Researcher: What is the starting design, and how does it sit?

Modeller: It is a nanobody against an XRE family transcriptional regulator from Comamonas terrigena. All structures and binding outcomes here are computed estimates, and none has been measured.

Researcher: These are the sequences, each numbered sequentially rather than by an antibody scheme.

Target: MAAVPKVKPNPEVVLSKATLNAAMQLGLNNAELAKVLGISEPSISRIASGSRHIDPHSREGQTALILVRIFRALDLLVGGDSSARNAWMTSHNKVIASVPKAAIQTVPGLVHTIDYLDGMKGAA

Nanobody: QVKLQQSGGGLVQPGGSLRLSCAASESISSIDAMGWYRQAPGNQRELVATILSGGTISYADSVKGRFTISRDNAKNTVYLQMNNLEPGDTAVYYCNLRRVRGDGTAEDYWGQGTQVTVSS

Computed backbone of the complex, before any changes:
């Protein structure tokens, strides 16, 4: 007697949707998201339409996972307040020594930003 | 458990000023977010001002330019300086300290609330 398998969500579809949501909530336009992921703006458009998905094991998938983690960590910090989230993204941050929205558009800045946010969780 | 003791509220005329204080029972140097909320009768609690780790400060649009949030780590105290008060600022004000935990949750600590009443 065979057990009925549970339907697994497609990891690429899940990551693609989470990445688009994170970008929207963080105030990133397509050009900025393209820089975060290291892909072209037409590729962002195809991901948004569903004709392309982000492979979690690819280079852009790894950066997308970090972006989603940044959004989730920041959203927890601000308690879901969109004005405080936007202020954080667009204001110079003394610890990061940069504006987070600009910082995350490079790989070193993306990693530095998530390390900073993760460091707060470890302080607790 | 962090305990918060608020002070500084009261009755004031329009255009007046008040300074709210929120003293913590433990060091606030490791707190991830600090803020002031307010709740008028019949309304939901709303964020007024917040300081985030890293120095980011944010204000509700209705109080920008009139209110200033600050902290004094040596005294474990968070302040809200309220200038040019308006009748619409009448509410119970609550201070909040937030510590983010590694399991993806937040610990919120709330003060007892202090009434601010602005009337002629």
């Amino acid at each position: 007697m065979a057990a009925v398998p549970k339907v697994k969500p497609n990891p690429e579809v899940v990551l693609s949707k989470a990445t688009l949501n994170a970008a929207m909530q963080l105030g990133l336009n397509n050009a900025e998201l393209a820089k975060v992921l290291g892909i072209s703006e037409p590729s962002i458009s195809r991901i948004a339409s569903g004709s392309r998905h982000i492979d979690p094991h690819s280079r852009e998938g790894q950066t997308a996972l970090i972006l989603v983690r940044i959004f989730r960590a920041l959203d927890l910090l601000v308690g879901g307040d969109s004005s405080a989230r936007n202020a954080w993204m667009t204001s110079h941050n003394k610890v990061i020594a940069s504006v987070p929205k600009a910082a995350i558009q490079t790989v070193p800045g993306l990693v530095h930003t998530i390390d900073y946010l993760d460091g707060m969780k470890g302080a607790a | 458990q962090v305990k918060l003791q608020q002070s500084g509220g009261g009755l004031v005329q329009p255009g007046g000023s008040l300074r709210l204080s929120c003293a913590a029972s433990e060091s606030i140097s490791s707190i991830d977010a600090m803020g002031w909320y307010r709740q008028a009768p019949g309304n939901q609690r709303e964020l007024v001002a917040t300081i985030l780790s890293g120095g980011t400060i944010s204000y509700a649009d209705s109080v920008k330019g009139r209110f200033t949030i600050s902290r004094d780590n040596a005294k474990n105290t968070v302040y809200l300086q309220m200038n040019n008060l308006e009748p619409g600022d009448t509410a119970v004000y609550y201070c909040n300290l937030r510590r983010v935990r590694g399991d993806g949750t937040a610990e919120d600590y709330w003060g007892q609330g202090t009434q601010v009443t602005v009337s002629s």

Modeller: The site is largely helical and hydrophobic. CDR2 covers target L77, V78, A87 and W88 and hydrogen-bonds to K94 and Y116. CDR3 lies over target L76, L77 and K121. Binder D32, in CDR1, meets target M120, and framework L47 meets target D81.

Researcher: What do the binder mutations G54Q, R99V and G104I do?

Modeller: G54 in CDR2 hydrogen-bonds through its backbone to target K94 and Y116. In CDR3, R99 has no stable contact and G104 grazes target L76. Predicted binding is much weaker, with no reliable pose. A side chain at 54 may disturb those bonds. The starting design remains the reference, our running best.

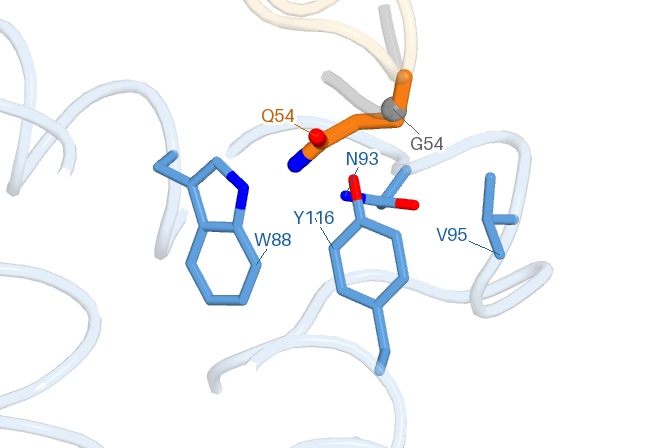
G54Q overlaid on the earlier pose near target W88, N93, V95 and Y116, with the old side chain gray, the new orange and target residues blue. Each close-up shows one of several predicted models, with close polar atoms joined by dashes; a bond that most other predictions lack is treated as absent in the text.

Researcher: And S58V, V100L and G102S?

Modeller: S58 in CDR2 skims target S83, A84 and A87. In CDR3, V100 rests on target L76, L77 and K121, and G102 brushes K121. Predicted affinity is higher, so this variant becomes the reference. V58 settles against target A84 and A87, L100 trades K121 for M120, and S102 has no lasting contact. Binder S53 gains a backbone hydrogen bond to target W88. Better hydrophobic coverage plausibly helps, though no mutation is isolated.

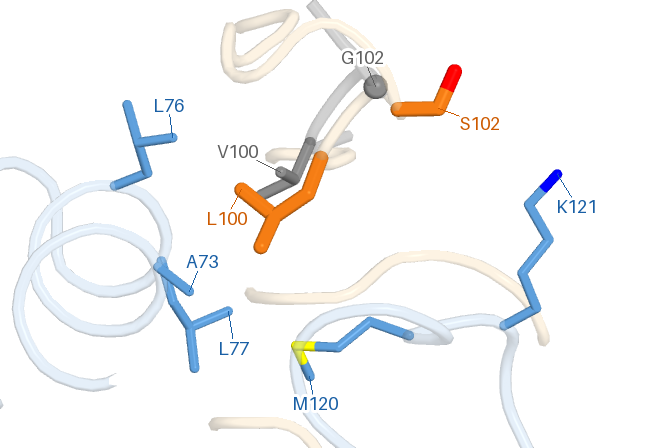
V100L and G102S beside target L76, L77, M120 and K121.

Researcher: What about S30V, T56D and R98H?

Modeller: S30 in CDR1 has no regular partner, T56 in CDR2 lies against target A87 and W88, and R98 in CDR3 touches target L77 and hydrogen-bonds to its backbone. Predicted affinity is far lower, and placement is uncertain. Aspartate puts charge against nonpolar surface, and histidine may not reach that backbone.

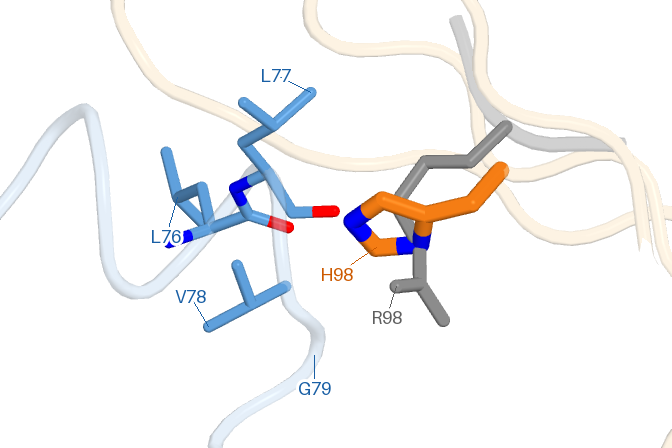
R98H overlaid on the earlier pose near target L76, L77 and V78.

Researcher: How do G54Y, V58Y and A106L fare?

Modeller: G54 makes its backbone bonds, V58 covers target A84 and A87, and A106 in CDR3 grazes target L76. The variant is predicted to bind more weakly. The pose shifts: Y54 meets target V95, Y116 and M120, Y58 adds S83, and L106 leans on L76. But position 54 loses its hydrogen bonds, and S53 loses its backbone bond to W88 and side-chain bond to Y116. Extra bulk apparently cannot compensate.

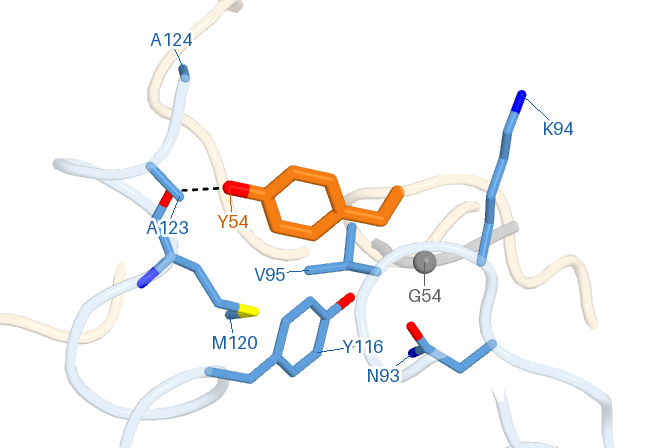
G54Y among target K94, V95, Y116 and M120.

Researcher: And S29L, S53R and L100I?

Modeller: S29 in CDR1 has no stable contact. S53 bonds to target W88 and Y116 and touches M120, while L100 covers target L76, L77 and M120. Predicted binding is weaker. L29 stays free, R53 keeps the M120 contact and only its backbone bond to Y116, and I100 touches L76 and K121. G54 also loses its bond to target K94. The thinner hydrogen-bond network may be responsible.

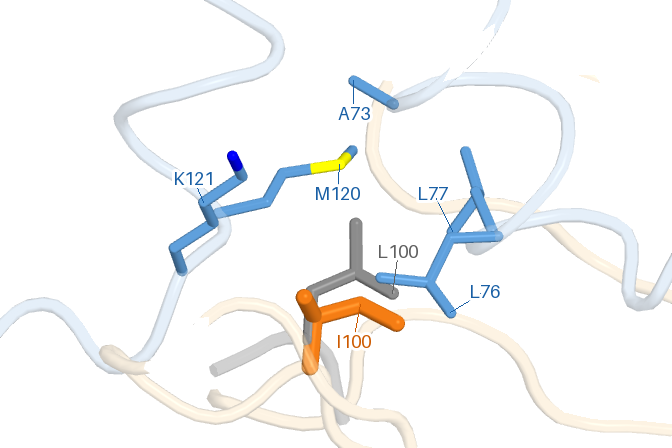
L100I beside target L76, L77, M120 and K121.

Researcher: What happens with S30G, T56G and G104R?

Modeller: T56 contacts target A87 and W88, while S30 and G104 touch little. Together these are expected to reduce affinity sharply, and no dependable pose emerges. Glycine would remove the side chain covering W88.

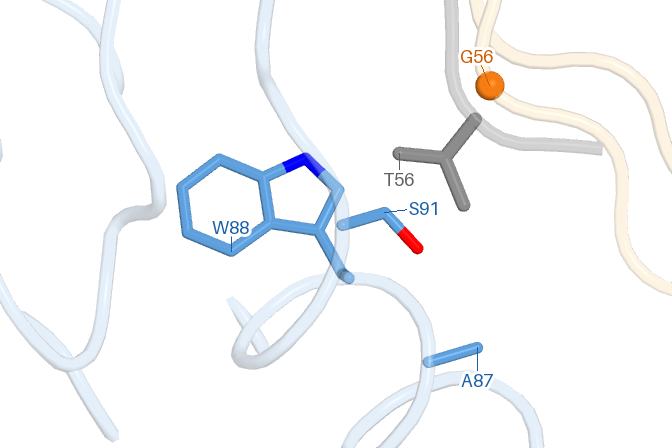
T56G overlaid on the earlier pose near target A87, W88 and S91.

Researcher: L52F, R98P and A106N?

Modeller: L52 in CDR2 nestles against target V78 and W88, R98 bonds to target L77, and A106 skims L76. Predicted binding is far weaker, with the pose unresolved. Phenylalanine may crowd the site, and proline cannot donate a hydrogen bond.

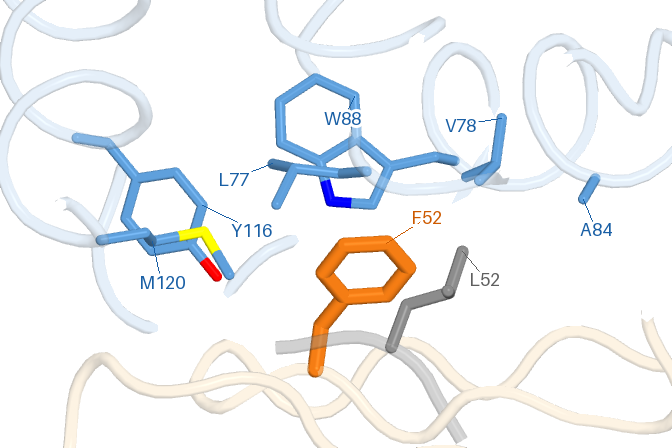
L52F near target L77, V78 and W88.

Researcher: How about S29A, S30T and R98Y?

Modeller: Of these, only R98 holds the target, at L77. Predicted affinity is much lower, without a trustworthy pose. That makes losing arginine the likeliest cause, although the serines could influence loop shape.

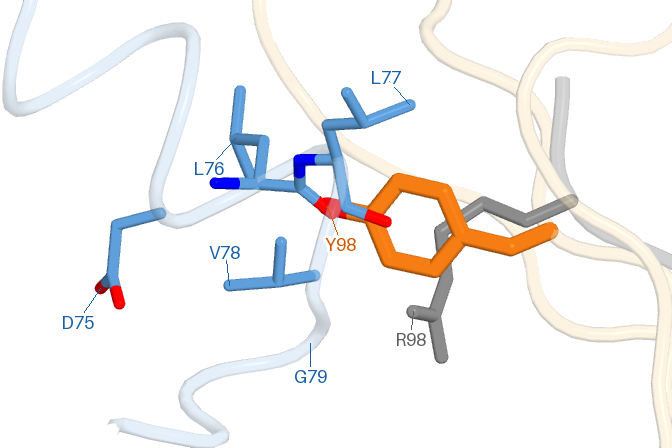
R98Y overlaid on the earlier pose near target L76, L77 and G79.

Researcher: And S53L, R98V and A106F?

Modeller: S53 bonds to target W88 and Y116, R98 to L77, and A106 brushes L76. This variant is predicted to bind far more weakly and cannot be placed reliably. Neither leucine nor valine offers a side-chain hydrogen bond, which may explain it.

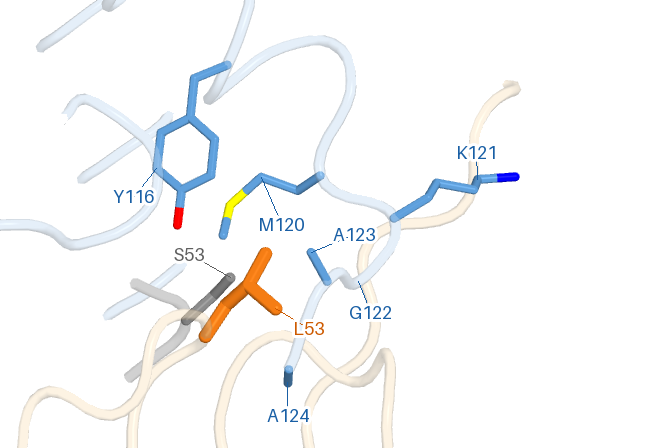
S53L overlaid on the earlier pose near target Y116, M120 and K121.

Researcher: What follows from L52G, G104Y and A106R?

Modeller: L52 covers target V78 and W88; the others graze L76. Predicted binding is much weaker, and the arrangement is unclear. Removing leucine probably leaves a hydrophobic gap.

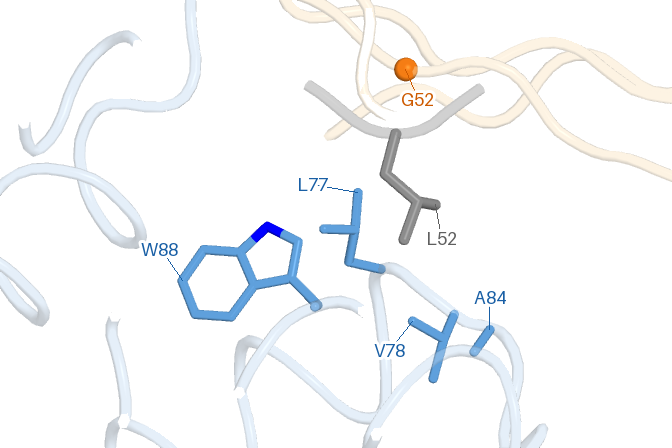
L52G overlaid on the earlier pose near target V78 and W88.

Researcher: A33G, L100A and T105Q?

Modeller: A33 in CDR1 skims target L77, T105 in CDR3 skims L76, and L100 covers both, plus M120. These are expected to reduce affinity greatly, leaving the pose uncertain. Alanine is probably too short to span that patch.

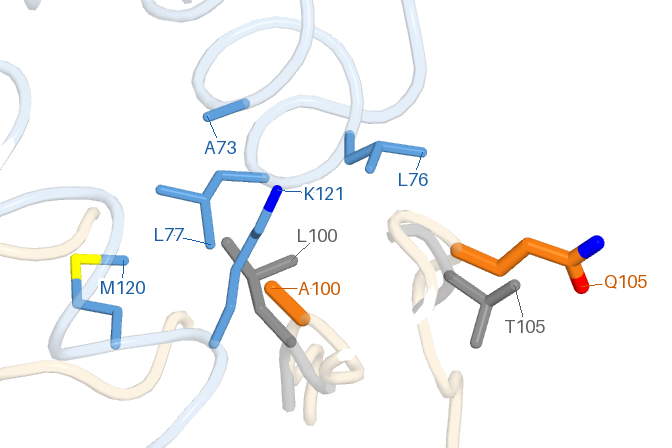
L100A and T105Q near target L76, L77 and M120.

Researcher: What about D32S, L52T and R98K?

Modeller: They replace contacts with target M120, V78 and W88, and L77, respectively. Predicted affinity is far lower, with no settled pose. Lysine keeps the charge but may miss arginine's bonding geometry, and threonine offers less hydrophobic surface than leucine.

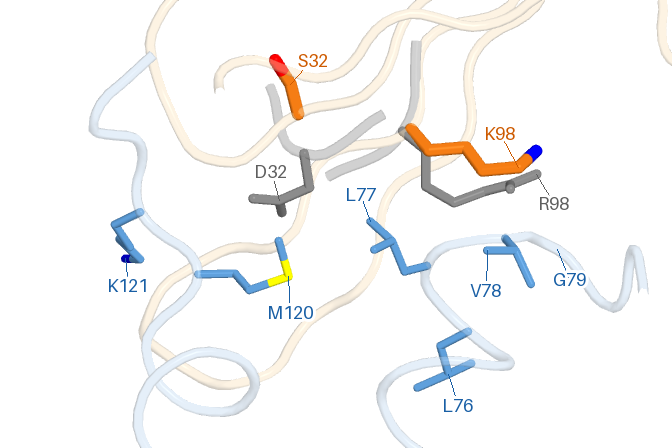
R98K and D32S overlaid on the earlier pose near target L77, V78 and M120.

Researcher: And A33L, T56F and R98Y?

Modeller: A33 brushes target L77, R98 bonds to it, and T56 meets A87 and W88. Predicted binding is much weaker, and no pose is convincing. The bulkier residues at 33 and 56 may not fit, and arginine's bond is presumably lost.

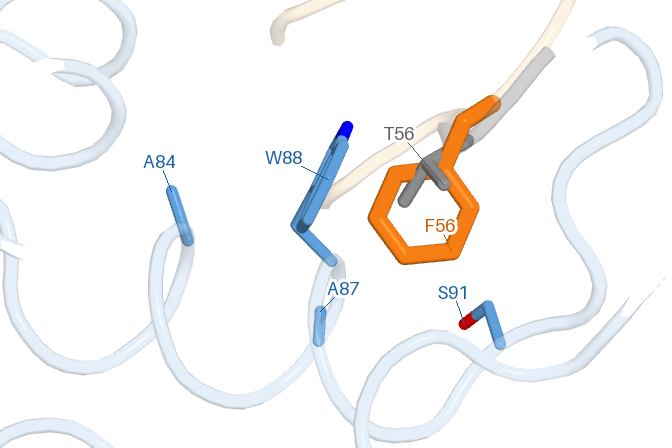
T56F overlaid on the earlier pose near target A87, W88 and S91.

Researcher: How do S29K, S53I and L100F compare?

Modeller: S29 is free, S53 bonds to target W88 and Y116, and L100 spans L76, L77 and M120. The variant is predicted to bind much more weakly, with uncertain placement. Isoleucine lacks serine's hydroxyl, and phenylalanine may be too broad.

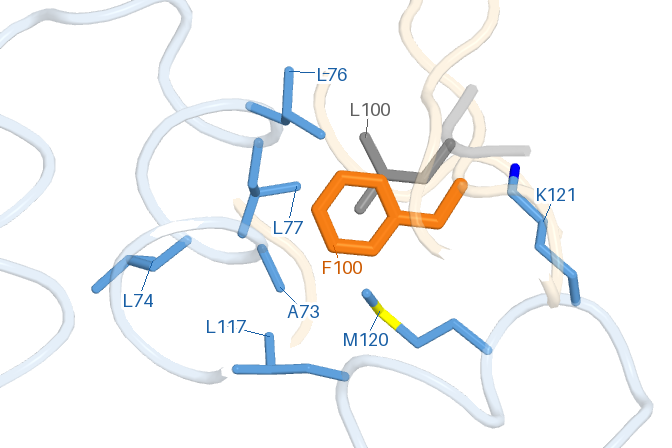
L100F near target L76, L77 and M120.

Researcher: D32M, T56F and R98M?

Modeller: D32 touches target M120, T56 meets A87 and W88, and R98 bonds to L77. Predicted affinity is much lower, and the pose is undetermined. Methionine is long but lacks arginine's hydrogen-bond donors, so length alone seems insufficient.

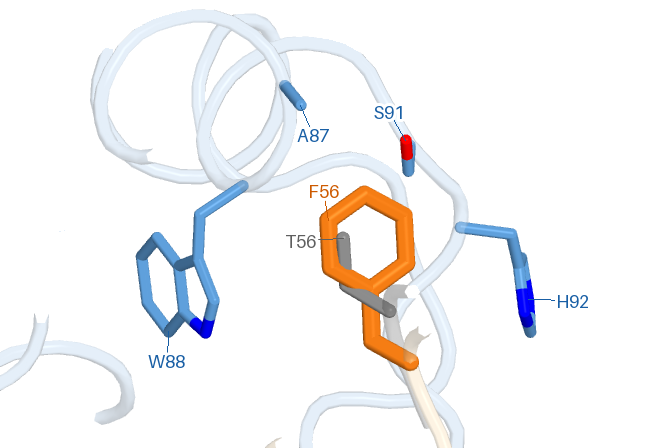
T56F overlaid on the earlier pose near target A87, W88 and H92.

Researcher: What of S29H, L52H and G54N?

Modeller: S29 is free, L52 lies on target V78 and W88, and G54 bonds to K94 and Y116. These are expected to reduce affinity steeply, and no credible pose appears. Histidine brings polarity to a greasy patch, while asparagine may disrupt the backbone's fit.

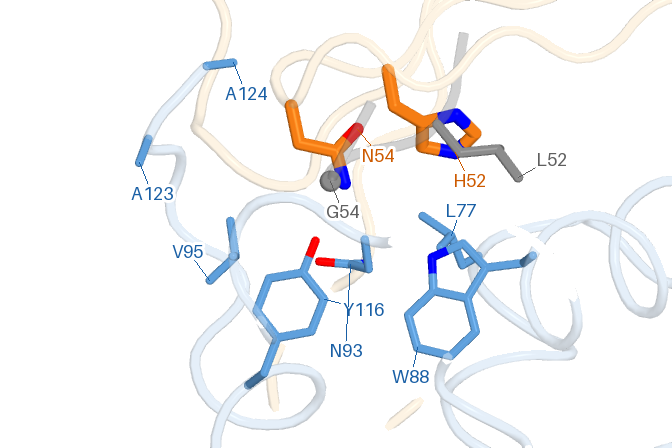
L52H and G54N overlaid on the earlier pose near target L77, W88 and Y116.

Researcher: And S29D, D32N and A33V?

Modeller: S29 is free, D32 touches target M120, and A33 grazes L77. Predicted binding is far weaker. D29 stays free, V33 presses on L77, and N32 only skims L77 and M120. T56 gains target S91, but CDR2 loses contacts with V78, A84 and A87, suggesting that CDR1 changes can unseat the neighboring loop.

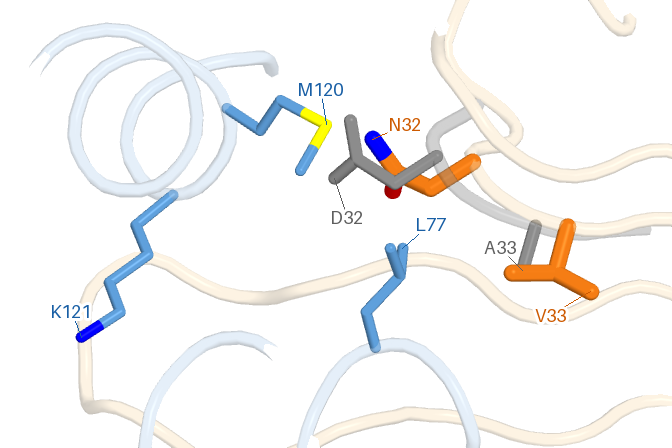
D32N and A33V beside target L77, M120 and K121.

Researcher: What do S29L, M34V and D103A do?

Modeller: S29 and M34 in CDR1 and D103 in CDR3 all lack stable target contacts. Predicted affinity is higher, and this variant becomes the reference. The replacements have no lasting contacts either, so the interface does not explain the gain.

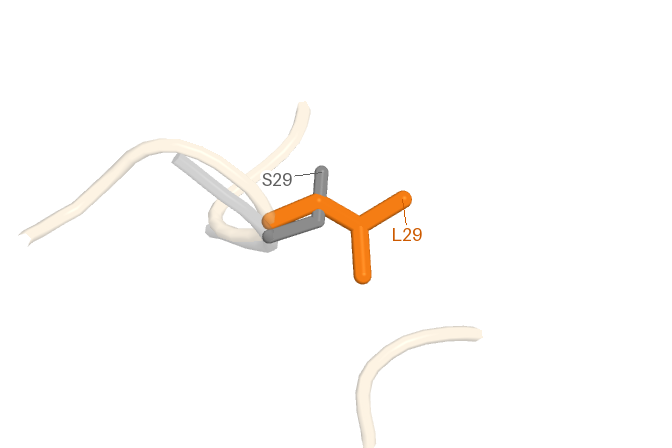
S29L, with no target residue close enough to be drawn.

Researcher: Which design is best overall?

Modeller: That last variant, carrying S29L, M34V, S58V, V100L, G102S and D103A. It is predicted to bind much more tightly than the starting design, though confidence in its interface is only moderate.

Final sequence: QVKLQQSGGGLVQPGGSLRLSCAASESILSIDAVGWYRQAPGNQRELVATILSGGTIVYADSVKGRFTISRDNAKNTVYLQMNNLEPGDTAVYYCNLRRLRSAGTAEDYWGQGTQVTVSS

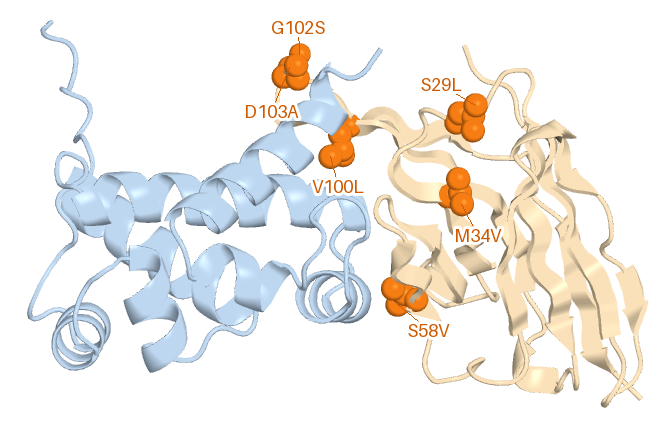
The final complex, with the target pale blue, the binder pale orange and side chains differing from the start as orange spheres.

Researcher: So what does this target want?

Modeller: The predictions favor medium-sized aliphatic side chains on its hydrophobic surface: binder L52 on target V78 and W88, V58 on A84, and L100 on L76, L77 and M120. Compact T56 covers target A87 and W88, and D32 meets M120.

They also favor hydrogen bonds from small binder residues, S53 to target W88 and Y116 and G54 to K94 and Y116, plus arginine at 98 for the backbone of target L77. Every variant replacing L52, S53, G54, T56 or R98 has lower predicted affinity, although the mutations came in groups, so individual blame is inferred. Avoid added bulk that costs these bonds, charge against the nonpolar patches, and stripping away the side chains that cover them.